The starting design is a 71-residue, three-helix minibinder against a heme NO-binding domain-containing protein from Arcobacteraceae.

Target sequence: MRGVIFTEMIEFVEEALGYEVADKMIEKAHLDNGGAFSQGGNYPFDQMVKMLTALSEITGKPPHELLFIFGEHLFSILVKLYGKDIKNAGSALDFIDSVEEYVHVEVKKLYPDADLPKFTTEEKDENHLVLVYESNKKLESFAKGLITACGKFFNEPLNVNDEIINETPHQVRFTITRV

Starting binder: GRRRRREEDRERFKEEAREELVERYEQLIRELEESGDDDEEERRDLERKRDKVKNDGSYLFRPVFALLMMD

Co-folded model of the target and the binder:
């Protein structure tokens, strides 16, 4: 996992909950590097789990709720950096589908050994997109946050339903509907 | 202030991500040329994509998103 995800999470907690909460999270998480992430570095996913667990204990919120909120936040950052191109897709559902296709085709060429979440489109039309998310990292709540924020950005509110359809491998079906 | 520093850090990440992706495409082109399996269509496709990343900063959302999601 890229260090920029860790630094953005720390900065988000600082902004949303204050420096004292962010400091407590880092202290409680017992991170290998003490919270000294390089944006371009790569770090084990268990360090993200440690941060989320600590923040969950401090805030009393379950990790899936924190992941959803962070997913919404990260999308807002990507919009600030790349927002003009996001709208070139024309709709939220078209954009989400284009990201899946790009990851499936292009990223495997650039990083053939990368461990990537797999998304498979089961159904798509103007008002519906059904995706199967497969990953052992179990980041479906984070993906749900990204999808929800994408709908808001396009001014196309989305109903996002998720259901676990397989345990090994971990698979979640997203049913995404324009409201 | 901190808000200005955050924006400067994000712009730096954006440029570093562009440079990394250009280097990945250049590495693939070198490997293709060195292998002796000269697929001219594949080489031109890789060159086109490298040039797009290099010249069009707006092309970066999907590759940067993918970089963030990698292990």
């Amino acid at each position: 996992m890229r260090g920029v995800i860790f630094t953005e999470m720390i900065e988000f907690v600082e902004e949303a909950l204050g420096y004292e909460v962010a400091d407590k999270m880092i202290e409680k998480a017992h991170l290998d590097n003490g919270g000294a992430f390089s944006q371009g570095g790569n770090y084990p996913f268990d360090q993200m789990v440690k941060m989320l667990t600590a923040l969950s204990e401090i805030t009393g919120k379950p990790p899936h709720e924190l992941l959803f909120i962070f997913g919404e936040h990260l999308f807002s950052i990507l919009v600030k950096l790349y927002g003009k191109d996001i709208k070139n897709a024309g709709s939220a559902l078209d954009f989400i589908d284009s990201v899946e296709e790009y990851v499936h085709v292009e990223v495997k060429k650039l990083y053939p050994d990368a461990d990537l979440p797999k998304f498979t489109t089961e159904e798509k039309d103007e008002n519906h997109l059904v995706l199967v998310y497969e990953s052992n990292k179990k980041l479906e709540s984070f993906a749900k946050g990204l999808i929800t924020a994408c709908g808001k950005f396009f001014n196309e509110p989305l109903n996002v339903n998720d259901e676990i359809i397989n345990e090994t491998p971990h698979q979640v079906r997203f049913t995404i509907t324009r409201v | 202030g901190r808000r200005r520093r955050r924006e400067e850090d994000r712009e730096r990440f954006k440029e570093e991500a562009r440079e990394e992706l250009v280097e990945r495409y250049e590495q693939l082109i070198r490997e293709l040329e060195e292998s002796g399996d000269d697929d001219e269509e594949e080489r031109r496709d890789l060159e086109r994509k490298r040039d797009k990343v290099k010249n069009d900063g707006s092309y970066l959302f999907r590759p940067v998103f993918a970089l963030l999601m990698m292990d």

The binder's third helix and tail lie along a largely nonpolar surface that includes target L78, Y82, F95, V107 and Y111. Its first helix adds polar contacts, among them a salt bridge from binder E20 to target R2. All structures here are modeled, so read every effect on binding as a prediction rather than a measurement. Each mutant is compared with the parent, the best design up to that point.

Model output for F61L, written here as F61->L, is essentially unaltered binding. Binder F61 sits among target L78, Y82, I86 and F95. Leucine keeps most of these neighbors and exchanges L78 for D85, apparently an even trade. The parent keeps F61.

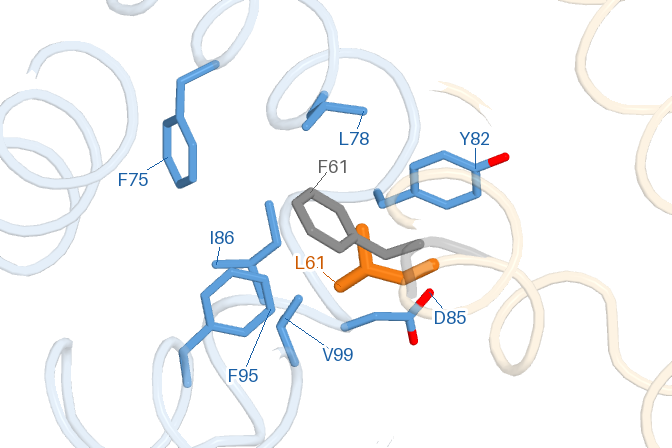
F61->L near target L78, Y82, D85, I86 and F95, with the old side chain gray, the new one orange and target residues blue. Throughout, dashed lines are the polar contacts of just the one model drawn; the text goes by what most predictions agree on, which may be fewer bonds.

As far as binding goes, P63->F with A66->Y is predicted to be beneficial. Binder position 63 moves from target Y102 to V103, E106, V107 and L110. Where alanine meets only target V107, tyrosine also reaches V99, V103 and H104 and hydrogen-bonds to the V99 backbone. The rings probably fill space left open by the small residues, though their shares of the gain cannot be separated. Both edits carry forward.

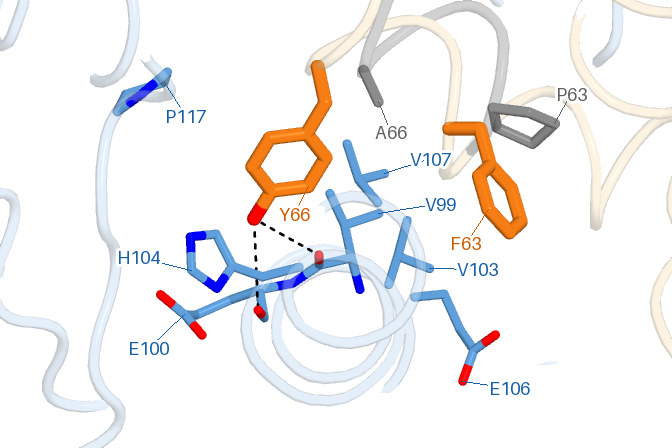
P63->F and A66->Y beside target V99, V103, H104, E106 and V107.

If Y59->F is made, binding is expected to be comparable. The ring still rests against target Y102 but loses its hydrogen bond to that residue, which suggests the hydroxyl contributes little. Y59 stays.

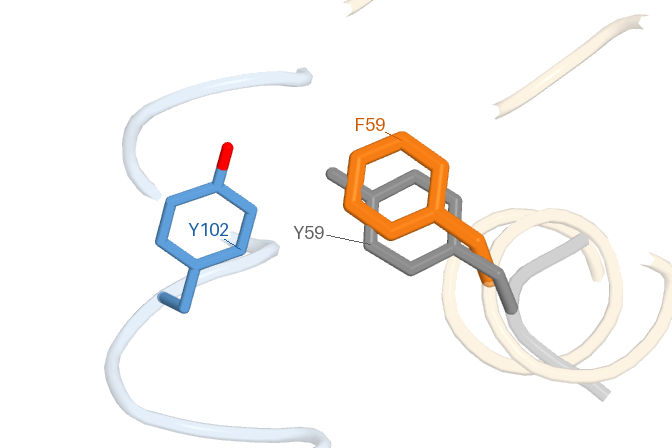
Y59->F next to target Y102.

The model's verdict on F13->V, K49->V and Y66->K together is severely impaired binding. The mutant cannot be placed reliably on the target, so only the old contacts offer clues. The edits remove a ring from target V4, a salt bridge from target E106, and another ring from among target V99, V103 and V107. A lysine among those valines could be costly, but no edit is isolated. The parent stands.

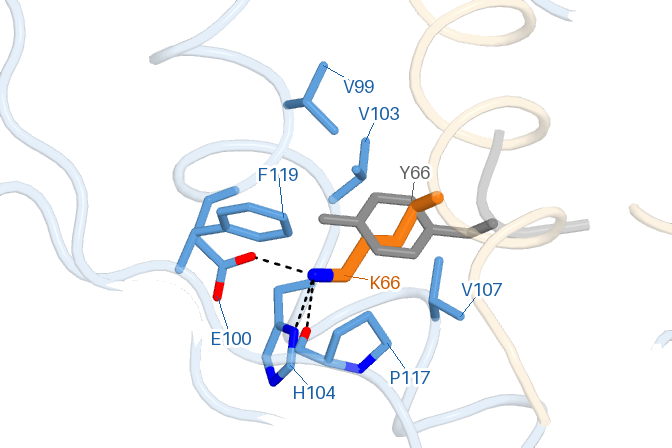
Y66->K with target V99, V103, H104 and V107.

For predicted binding, L67->D is strongly detrimental. Leucine lies against target Y111, whereas aspartate forms a salt bridge with target R2. Binder E20 also loses its hydrogen bond to Y111. The new ion pair probably cannot repay the lost packing and the cost of stripping water from a carboxylate. L67 is retained.

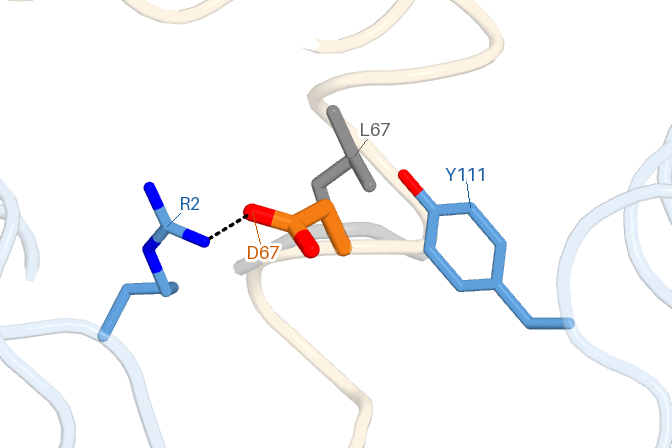
L67->D near target R2 and Y111.

If F61->L is made in the present parent, modeled binding is better. Here phenylalanine contacts target F75, L78, V79, Y82, I86 and F95. Leucine keeps L78, Y82 and F95, while binder F65 gains contact with target F95 and V99. The same edit is neutral before the rings arrive at binder 63 and 66, so a smaller residue may help the bulkier helix settle. This mutant becomes the parent.

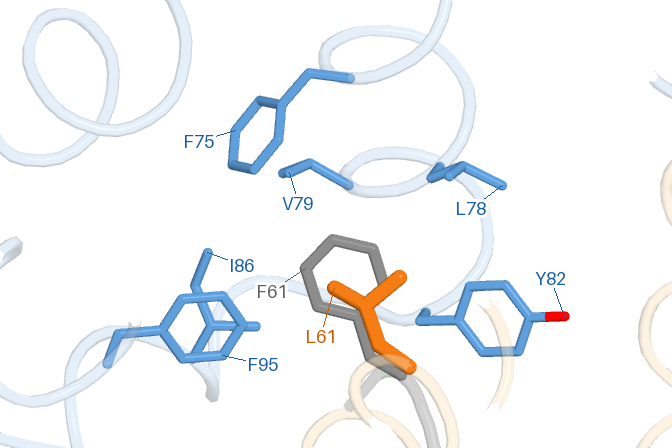
F61->L among target F75, L78, V79, Y82, I86 and F95.

Model output for R5->M, A17->I and L21->I is improved binding. Binder R5 has no lasting partner, while methionine lies against target V4 and E8. Binder I17 only grazes target R2 and Y82, and position 21 goes from resting on target Y111 to brushing it and L110. Binder Y66 also gains a hydrogen bond to target E100. The methionine contact is a plausible contributor but is not tested alone. All three edits are kept.

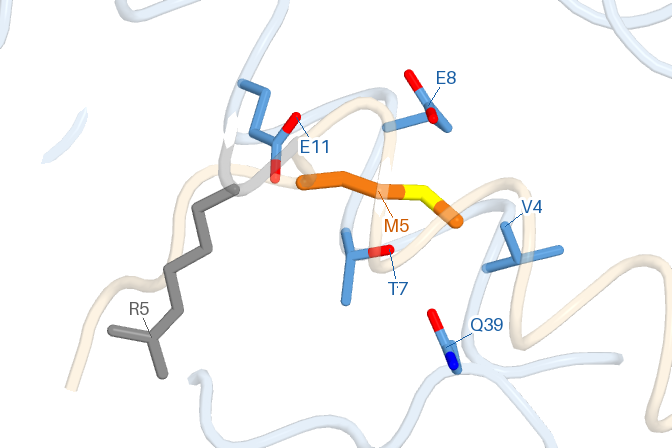
R5->M near target V4 and E8, with the old binder laid onto the new pose.

In terms of binding, E20->Q with Y66->W is computed to be highly detrimental. Glutamine gives up the salt bridge to target R2 and the hydrogen bond to target Y111. Tryptophan reaches further, to target P117 and F119, and hydrogen-bonds to the target V99 backbone instead of E100. The lost charge pair, an oversized ring, or both could be responsible. Neither edit is adopted.

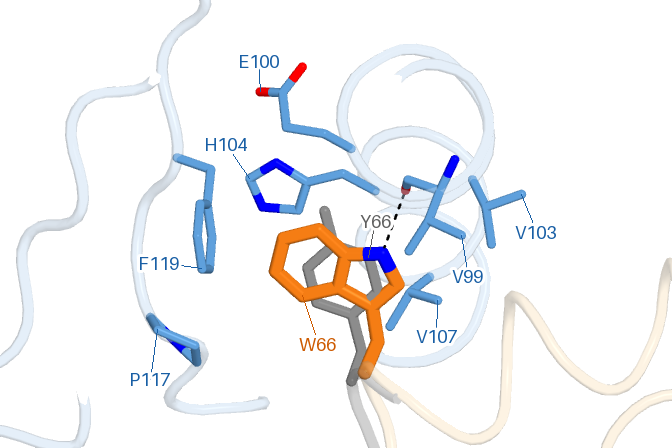
Y66->W among target V99, E100, H104, P117 and F119.

With K49->D, S58->R and V64->Y, binding is expected to be poorer. Aspartate replaces a salt bridge to target E106 with a like-charge pairing, a likely penalty. Binder position 58 shifts from target I86 to D85, and Y64 meets the same target L78 and Y82 as valine despite its extra bulk. Any of these may contribute, and the parent is unchanged.

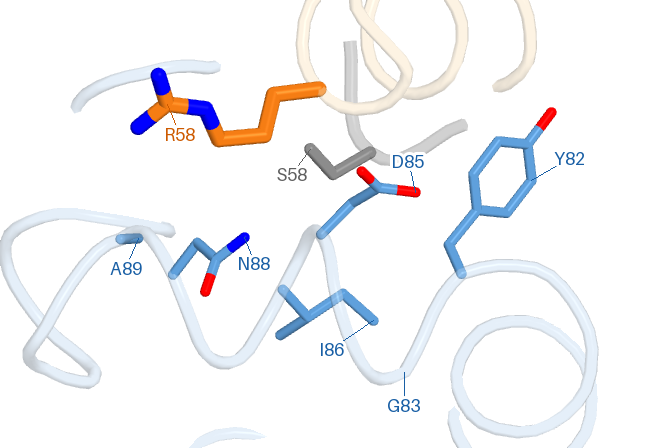
S58->R beside target Y82, D85 and I86.

For G57->N, S58->L and F65->L, the model gives about the same binding. Asparagine makes fuller contact with target Y82, and binder L58 extends beyond target I86 to A89 and F95. Binder L65 keeps target F75 and F95 but loses L78 and L146. Gains and losses in packing may cancel. The edits are set aside.

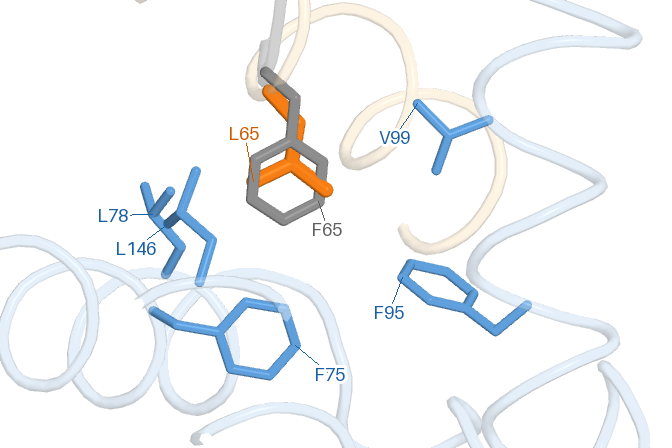
F65->L among target F75, L78, F95 and L146.

As far as predicted binding goes, S35->A with G57->N is neutral. Binder position 35 has no consistent target partner as either residue. Asparagine again leans on target Y82, which glycine hardly reaches, but the contact seems to add little. The parent stays.

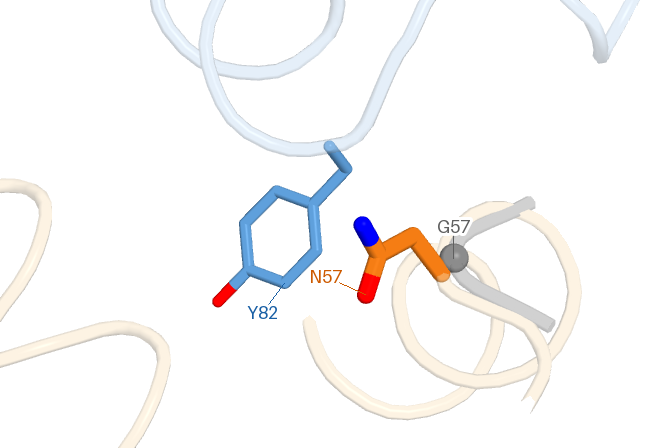
G57->N next to target Y82.

If F63->P, Y66->A and M70->L are made, binding is predicted to be far poorer. Binder position 63 falls back to target Y102, and position 66 keeps only target V107, losing its hydrogen bond to E100. Binder L70 preserves the backbone hydrogen bond with target M1 and still meets Y111 and L116, but not A114. The drop fits the earlier benefit of the two rings, although M70->L may add to it. The mutant is dropped.

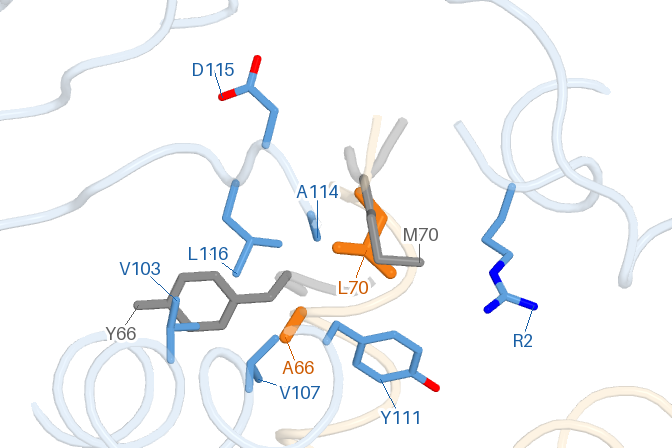
M70->L and Y66->A with target V103, V107, Y111, A114 and L116.

Model output for D38->F with M69->F is little change in binding. Binder position 38, in a loop, engages the target neither before nor after. Binder F69 keeps methionine's contacts with target P117, L139 and F142 and adds A143 and L146. This pocket appears to accept a ring without rewarding it, and the parent keeps D38 and M69.

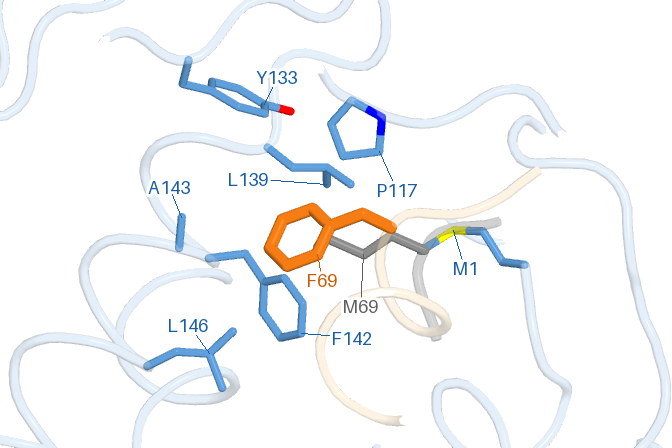
M69->F among target P117, L139, F142, A143 and L146.

Where binding is concerned, K14->A with R62->K is modeled as neutral. Alanine still meets target L81 and Y82 but loses the hydrogen bond to the L81 backbone, which thus looks dispensable. Lysine copies arginine, running along target F95, V99 and V103 and hydrogen-bonding to S98, as suits another long chain with a charged tip. Neither edit carries forward.

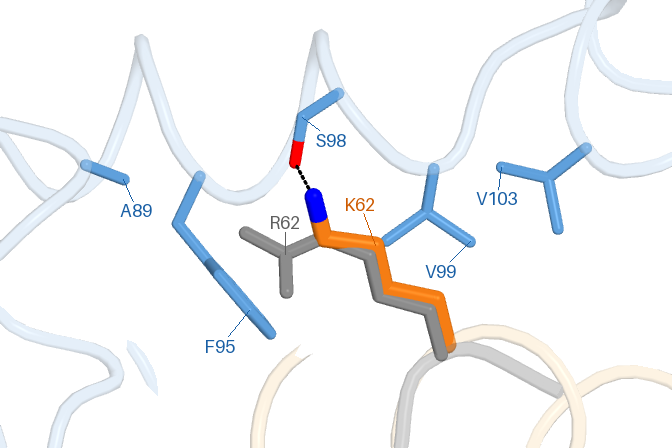
R62->K beside target F95, S98, V99 and V103.

With R12->L and I17->V, binding is expected to be comparable. Binder position 12 loses a glancing contact with target Q39, and position 17 loses one with target R2 while still skimming Y82. Both seem too lightly engaged for these edits to matter, and the parent is retained.

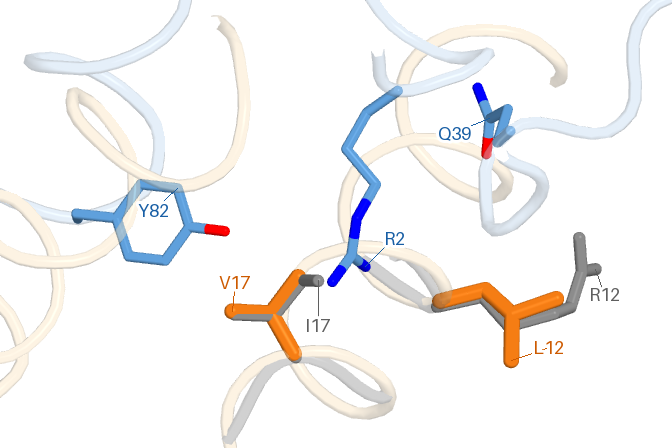
R12->L and I17->V near target R2, Q39 and Y82.

The best design overall carries R5->M, A17->I, L21->I, F61->L, P63->F and A66->Y. It is predicted to bind far better than the start, with a confidently modeled interface.

Final binder: GRRRMREEDRERFKEEIREEIVERYEQLIRELEESGDDDEEERRDLERKRDKVKNDGSYLLRFVFYLLMMD

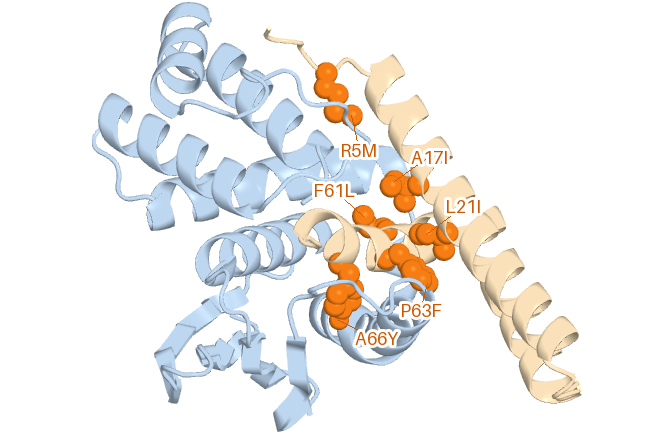
The final complex, with the target pale blue, the binder pale orange and side chains that differ from the start as orange spheres.

The predictions favor a binder whose third helix carries the interface with well-fitted, mostly nonpolar side chains. Phenylalanine at 63 and tyrosine at 66, supported as a pair, cover the target from V99 to L110, with the tyrosine hydroxyl finding a polar partner. Once they are present, leucine is preferred to phenylalanine at binder 61. Leucine at 67 suits target Y111, while 62 tolerates arginine or lysine and 69 methionine or phenylalanine.

Around that core, the favored design has methionine at 5 against target V4, an acid at 20 facing target R2 and a base at 49 facing target E106, though the evidence for each comes from combined edits. The clearest thing to avoid is aspartate at binder 67. Combinations that put lysine, alanine or tryptophan at 66, or remove either salt bridge, are also predicted to weaken binding, and extra contact at 57 or 69 brings no evident gain.